Shaping a helical minibinder against ribosomal protein uS17

A tyrosine sits on one of the target's strands, and in the starting design both helices of a 66-residue minibinder gathered around it. The target was the small ribosomal subunit protein uS17 from the Parcubacteria group. All the structures and binding changes here came from computation, and none was measured.

The target sequence: MEKTTRSQSFVGVVVKTAMKDTATVRVDRFVKNAKYKKYFVRSKKHLAHDPGNTAQVGDTVTIVSTRPISKLKHFKIVSRGDSSPRGVSSAIVE

The starting binder: GEDEESAEELRELREFLAKIEEYLAILQRQIEVARESDPEIAENLMRQFRNNAAIKREVEEEIAAA

Modelled complex:
Amino acid sequence: MEKTTRSQSFVGVVVKTAMKDTATVRVDRFVKNAKYKKYFVRSKKHLAHDPGNTAQVGDTVTIVSTRPISKLKHFKIVSRGDSSPRGVSSAIVE
Amino acid sequence: GEDEESAEELRELREFLAKIEEYLAILQRQIEVARESDPEIAENLMRQFRNNAAIKREVEEEIAAA
């Protein structure tokens, strides 16, 4: 531990955007149980700060730990893989 | 039985492999994005990529040995 603190970054998928300036992000972790050589996927939901509610359900995002923004919100969205004008509009040209 | 347990184990390994492969692809994309905006985040994600790639290789070896 080099500075007594270390930021945590996760990649996950937005599963809910109902709260103001907030996205709920599901993060999967891939775990090996060394004792039994078994492999598990564990999921956890994080509340991430998203000013203007720019993330959409289904978007892939990167979140990073931050100073608490509120009692339950200790992450913020720093990049959105699918939030840009992805050619989604072209799919409905009639 | 042993045959049923082995088949279930192999199925679980293949499911895990598929999920971790998809995750690695997503990580790679997000690393490229983070390099432009935040090198510390990119470094963190690259470490995660290496760790998960190692797990993927171990799972592939387990499947091949089965």
């Amino acid at each position: 531990m080099e500075k007594t603190t270390r930021s945590q970054s996760f990649v996950g998928v937005v599963v809910k955007t109902a709260m103001k300036d907030t996205a709920t992000v599901r993060v999967d972790r891939f775990v090996k149980n060394a004792k039994y050589k078994k492999y598990f996927v564990r999921s956890k939901k994080h509340l991430a700060h998203d000013p203007g509610n720019t993330a959409q359900v289904g978007d892939t995002v990167t979140i990073v730990s931050t100073r608490p923004i509120s009692k339950l919100k200790h992450f913020k969205i720093v990049s959105r893989g699918d939030s840009s004008p992805r050619g989604v509009s072209s799919a409905i040209v009639e | 039985g042993e045959d049923e347990e082995s088949a279930e184990e192999l199925r679980e390994l293949r499911e895990f492999l598929a999920k971790i492969e998809e995750y690695l692809a997503i990580l790679q994309r997000q690393i490229e994005v983070a390099r432009e905006s935040d090198p510390e985040i990119a470094e963190n994600l690259m470490r995660q990529f290496r760790n998960n790639a190692a797990i993927k290789r171990e799972v592939e070896e387990e499947i091949a040995a089965a």

That tyrosine, the target's Y39, touched the binder's L13, F16, I55, V59 and E62. Nearby, the target's F30 lay against binder residues F16, K19, I20 and Y23. Farther along, the helices crossed the target's S9, V11 and T62. Every mutation was made in the binder, on the best design so far, which I'll call the template.

We began with K to V at position 19 and Y to I at position 23, two first-helix residues that rested on the target's F30. Computed binding fell steeply. No reliable bound arrangement emerged, so we can only suspect that two beta-branched residues covered F30 poorly or unsettled the helix.

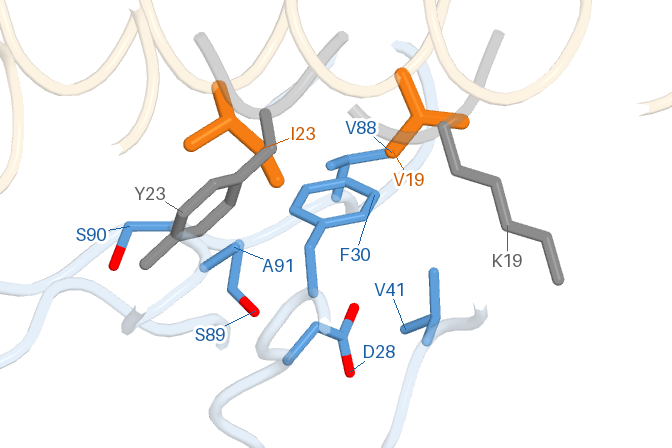
Y to I at position 23 and K to V at position 19 near target D28, F30 and V41, with old side chains gray, new ones orange and target residues blue. Throughout, dashed lines are the polar contacts of just the one model drawn; the text follows the consensus of the predictions, so the two can differ.

Next came F to L at position 16 and V to R at position 59. F16 had spanned the target's F30, Y39, F40 and V41, while V59 touched Y39. The modelled interaction became much weaker. L16 no longer reached V41, and the binder's L13 lost Y39, although R59 still touched it. Reduced hydrophobic coverage was a plausible cause.

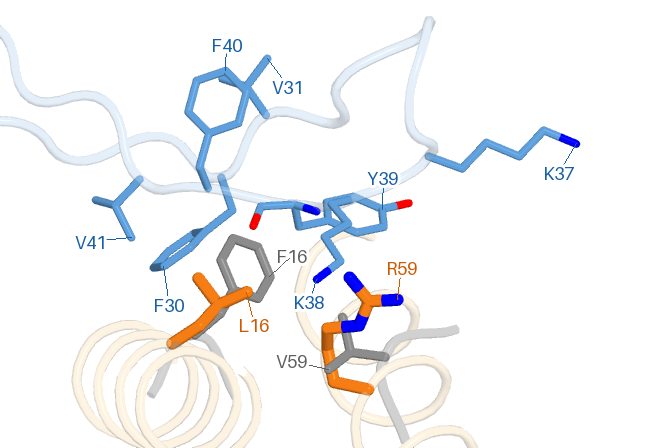
F to L at position 16 and V to R at position 59, with target F30, Y39, F40 and V41.

Another mutant changed E to S at position 58 and E to D at position 62, late in the second helix. E58 had formed a salt bridge with the target's K32, and E62 lay against Y39. It came out ahead in the prediction and became the template. S58 hydrogen-bonded to both K32 and Y39, while D62 and the binder's V59 backbone also bonded to Y39. Shorter polar side chains probably let the helix settle around the tyrosine, outweighing the lost salt bridge.

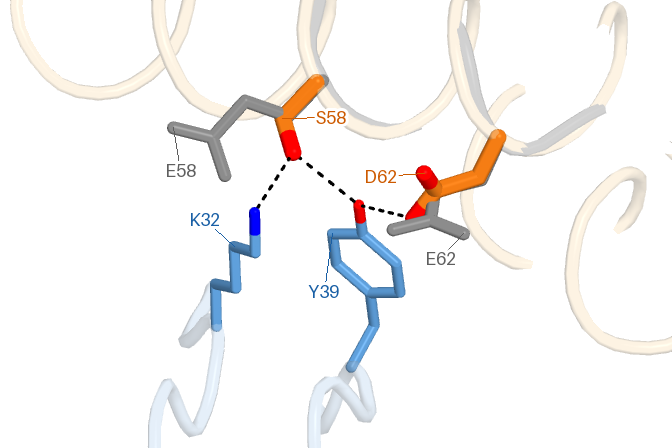
E to S at position 58 and E to D at position 62 beside target K32 and Y39, with the old binder overlaid on the new pose.

Then Q to K at position 28, which had no lasting target contact, accompanied D to P at position 62, a partner of the target's Y39. Computed binding went down. Neither new residue engaged the target, and the binder lost its bonds from S58 to K32 and from the V59 backbone to Y39. Proline may have distorted the helix end.

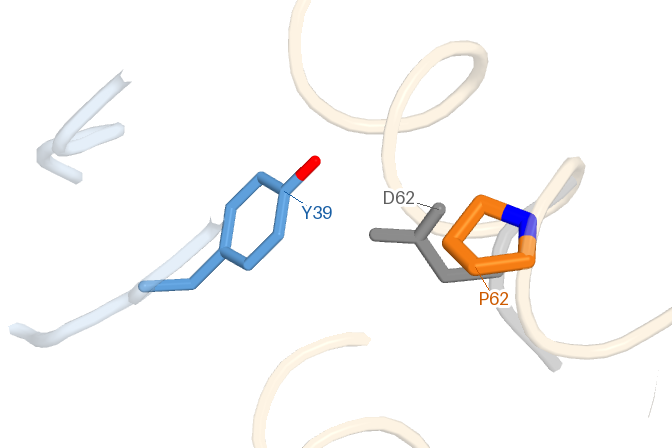
D to P at position 62, with target Y39.

A broader mutant combined I to Y at position 20, E to Q at position 22, F to Y at position 49 and D to Y at position 62. I20 had touched the target's F30 and D62 its Y39; the others had no stable partner. It finished far behind in the prediction. The complex could not be placed with confidence, leaving crowding by the new tyrosines as only a guess.

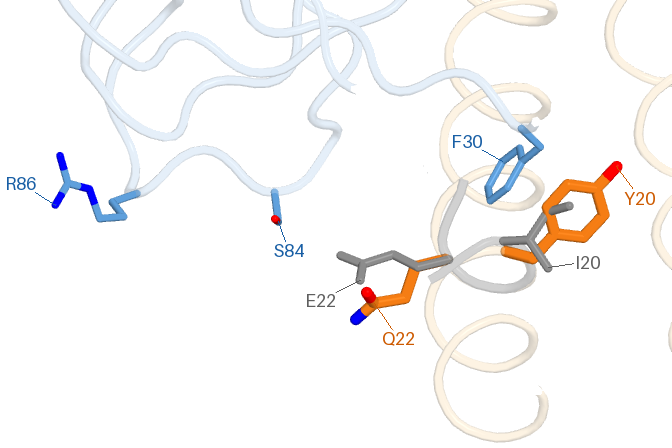
E to Q at position 22 and I to Y at position 20, with target F30, S84 and R86.

The next carried K to L at position 19, E to D at position 40, I to V at position 41 and F to E at position 49. K19 had touched the target's F30, E40 grazed its T5 to S7, I41 met its V78, and F49 had no regular contact. Computed binding stayed about level. L19 kept F30, V41 only brushed the target, and D40 and E49 held nothing, suggesting fairly tolerant positions.

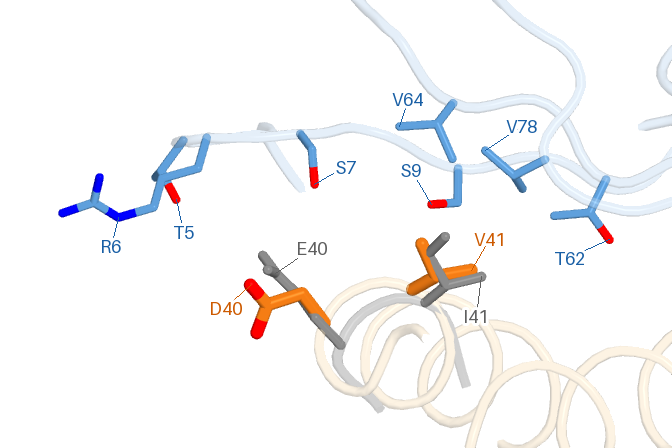
I to V at position 41 and E to D at position 40, with target S7, S9, V64 and V78.

K to M at position 19 and E to N at position 40 revisited the residues beside the target's F30 and its T5 to S7 stretch. The modelled interaction was essentially unchanged. M19 reached the target's V41 as well as F30, apparently to little effect, and N40 found no partner.

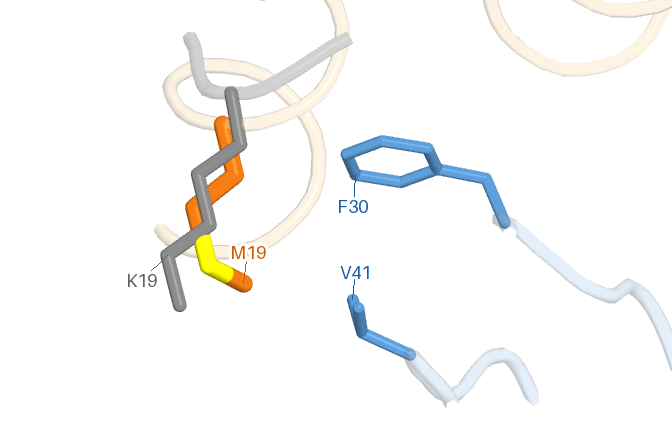
K to M at position 19, with target F30 and V41.

We then had R to L at position 29 and Q to Y at position 30. R29 had leaned on the target's D82, while Q30 touched its V11 and hydrogen-bonded to T62 and S79. The prediction was roughly a tie. L29 met the target's V88, and Y30 kept V11 while bonding to the backbone of T60 and G81, perhaps an even exchange of polar contacts.

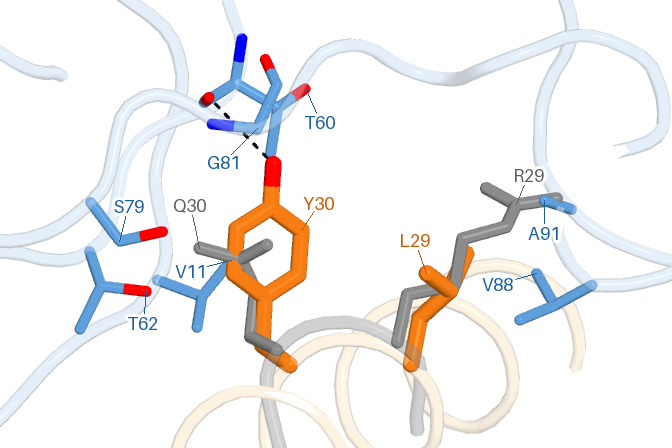
Q to Y at position 30 and R to L at position 29, with target V11, T60, G81 and V88.

Consider K to Y at position 19, Q to M at position 30, N to T at position 52 and S to A at position 58. K19 had touched the target's F30 and N52 skimmed it; Q30 bonded to the target's T62 and S79, and S58 to its K32 and Y39. This combination was expected to hurt. Y19 gained a bond to the target's D28 and T52 settled against F30, but M30 and A58 could make no side-chain hydrogen bonds. Those losses may have outweighed the added packing.

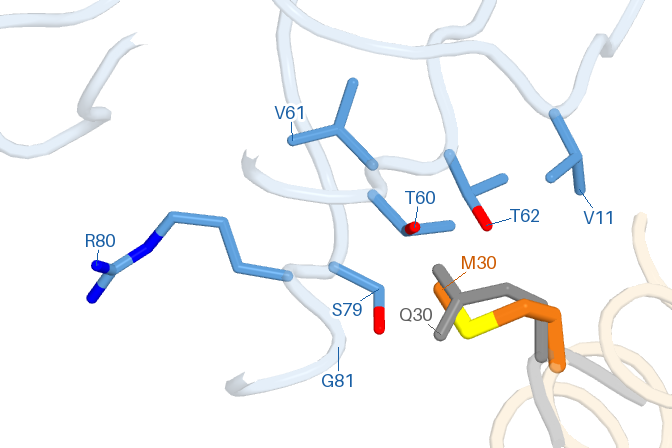
Q to M at position 30, with target V11, V61, T62, S79 and G81.

R to L at position 29 returned with Q to G at position 30, replacing the partners of the target's D82 and of its V11, T62 and S79. Computed binding hardly moved. L29 made no lasting contact and G30 just grazed T62, but the binder's I26 now reached V11 and its I41 met the target's V64. Other residues seemed able to compensate for the missing glutamine.

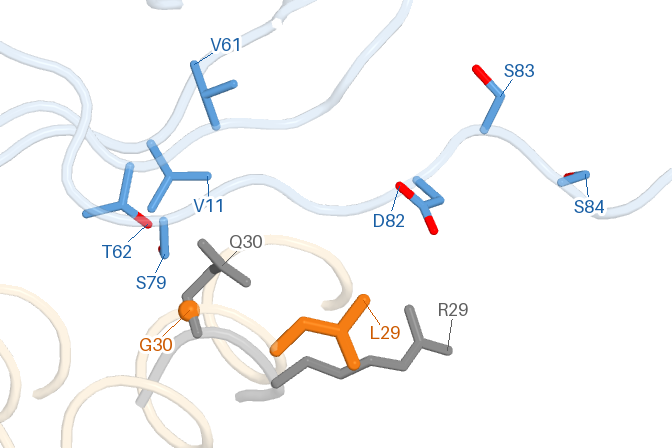
Q to G at position 30 and R to L at position 29, with target V11, T62, S79 and D82.

Another mutant joined I to V at position 20, Q to V at position 28, Q to Y at position 30 and Q to M at position 48. On the target, I20 had touched F30, Q28 nothing consistently, Q30 the V11 patch, and Q48 the backbone of S9. The modelled interaction weakened. V20 kept F30 and Y30 bonded as before, while M48 traded the S9 hydrogen bond for contact with the target's F10. Since Y30 had been tolerated, positions 20 and 48 were likelier suspects.

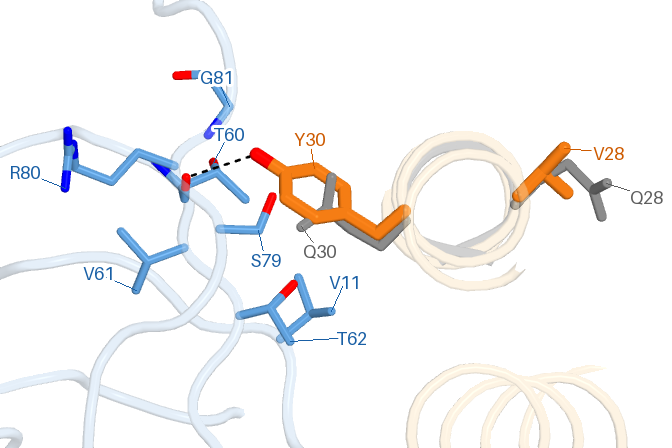
Q to Y at position 30 and Q to V at position 28, with target V11, T60, V61 and G81.

Q to V at position 28 also came with N to H at position 44, L to F at position 45 and V to L at position 59. Q28 had no partner, N44 touched the target's S9, L45 its S9 and V11, and V59 its Y39. This one fell behind in the prediction. Those contacts all survived, and F45 added the target's F10 and T62, so the contacts left the decline unexplained.

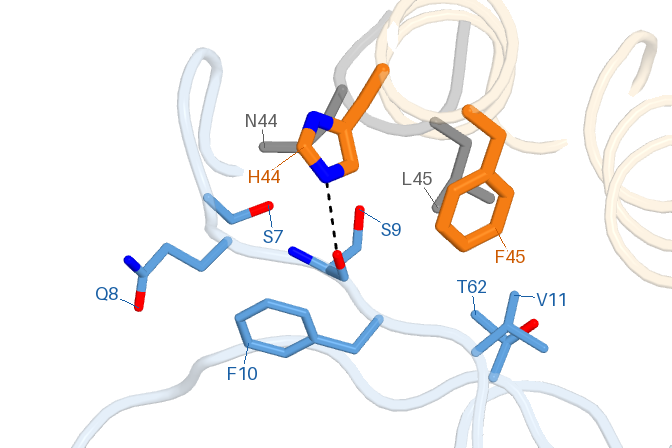
L to F at position 45 and N to H at position 44, with target S9, F10, V11 and T62.

Along the first helix came E to R at position 9, Y to H at position 23, R to Q at position 29 and A to L at position 34. Y23 had touched the target's F30 and R29 its D82, while E9 and A34 were unengaged. Computed binding went up, and this became the template. H23 kept F30, Q29 hydrogen-bonded to the target's T60, L34 covered its T62 and S79, and R9 brushed its K37. A wider footprint probably helped, though no single mutation could be credited.

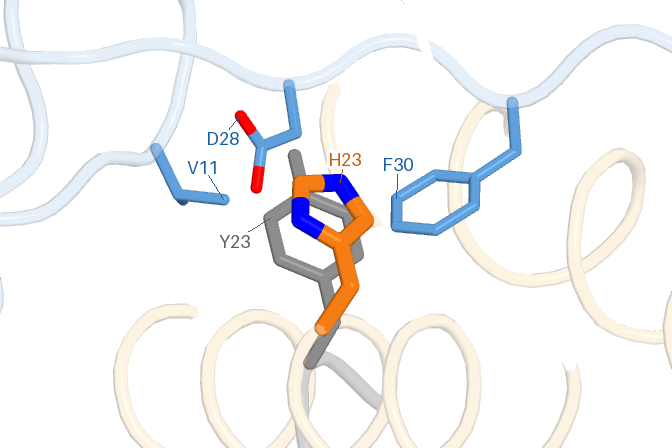
Y to H at position 23, with target V11, D28 and F30.

On that template, Q to R at position 48 and V to M at position 59 replaced residues bonded to the target's S9 backbone and Y39, respectively. The pair was expected to hurt binding. Both bonds persisted, but R48 and the binder's L45 now pressed on the target's F10, and the binder's N44 lost a hydrogen bond to S9. The longer side chains may have shifted the second helix.

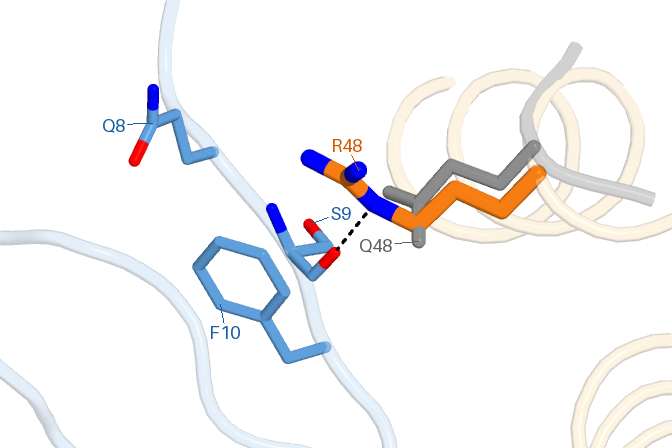
Q to R at position 48, with target Q8, S9 and F10.

Next were G to S at position 1, at the binder's free tip, and V to I at position 33, which skimmed the target's S79. The modelled interaction grew stronger, and both were carried forward. S1 stayed free and I33 only brushed the target's S79, R80 and G81, but the binder's Q30 gained the target's V61 and its I55 gained K32. A subtly better seating was possible, though the contacts gave no clear explanation.

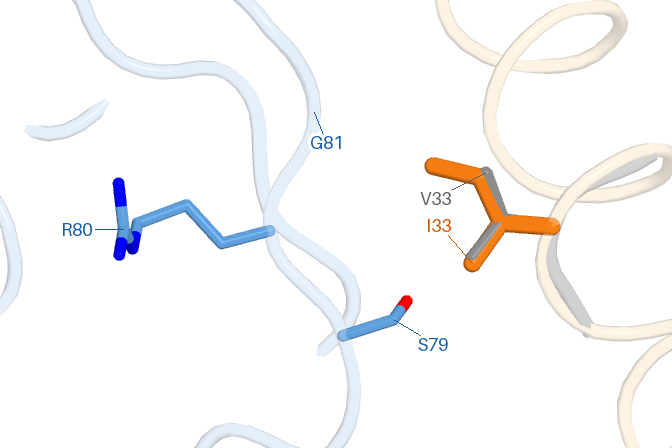
V to I at position 33, with target S79, R80 and G81.

H to I at position 23 and D to F at position 62 altered residues touching the target's F30 and Y39, respectively. Computed binding dropped. I23 kept F30 and added the target's D28, but F62 left Y39 for the target's K37, and the binder's S58 backbone lost its bond to Y39. Disruption around the tyrosine seemed likely, although I23 had also appeared in an earlier losing mutant.

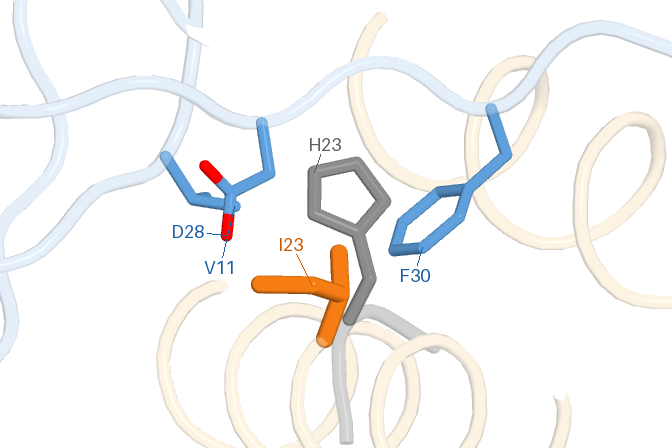
H to I at position 23, with target V11, D28 and F30.

I to H at position 33 came with N to S at position 44. I33 had grazed the target's S79 to G81, and N44 had hydrogen-bonded to its S9. The mutant trailed the template in the prediction. H33 kept the same light contacts, while S44 scarcely reached S9, suggesting that serine was too short for the bond.

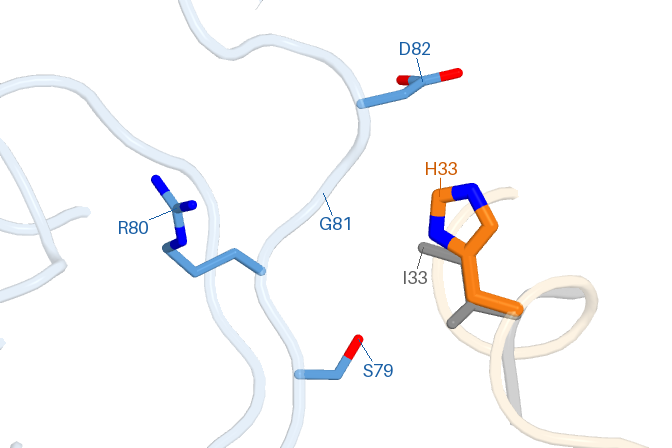
I to H at position 33, with target S79, R80, G81 and D82.

The best design overall was therefore the template that gained S1 and I33, which also carried R9, H23, Q29, L34, S58 and D62. It came out far ahead of the start in the prediction, with a confidently modelled interface.

Its sequence: SEDEESAERLRELREFLAKIEEHLAILQQQIEILRESDPEIAENLMRQFRNNAAIKRSVEEDIAAA

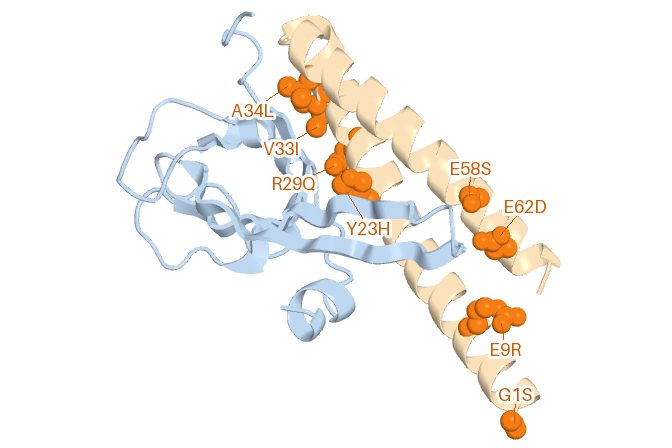
The final complex, with the target pale blue, the binder pale orange and side chains that differ from the start as orange spheres.

So what did this target want? Around its Y39 and K32, the predictions favored short polar side chains, S58 and D62, backed by hydrophobic L13, I55 and V59. Over its F30, they favored aromatic F16, aliphatic I20 and a ring at binder position 23. Across its V11, T60 and T62, the preferred binder packed I26, L27, L34 and L45 beside polar Q29 and Q30, while the amides N44 and Q48 bonded to the target's S9. Binder positions 19, 30 and 40 allowed some variety.

The predictions argued against shrinking F16, enlarging V59, putting proline or an aromatic residue at position 62, and replacing S58, N44 or Q48, though each warning came from mutations made in combination. Extra contact alone was a poor guide: every mutant that newly pressed on the target's F10 lost computed binding. The favored designs kept F30 and Y39 covered while preserving the hydrogen bonds to Y39 and S9.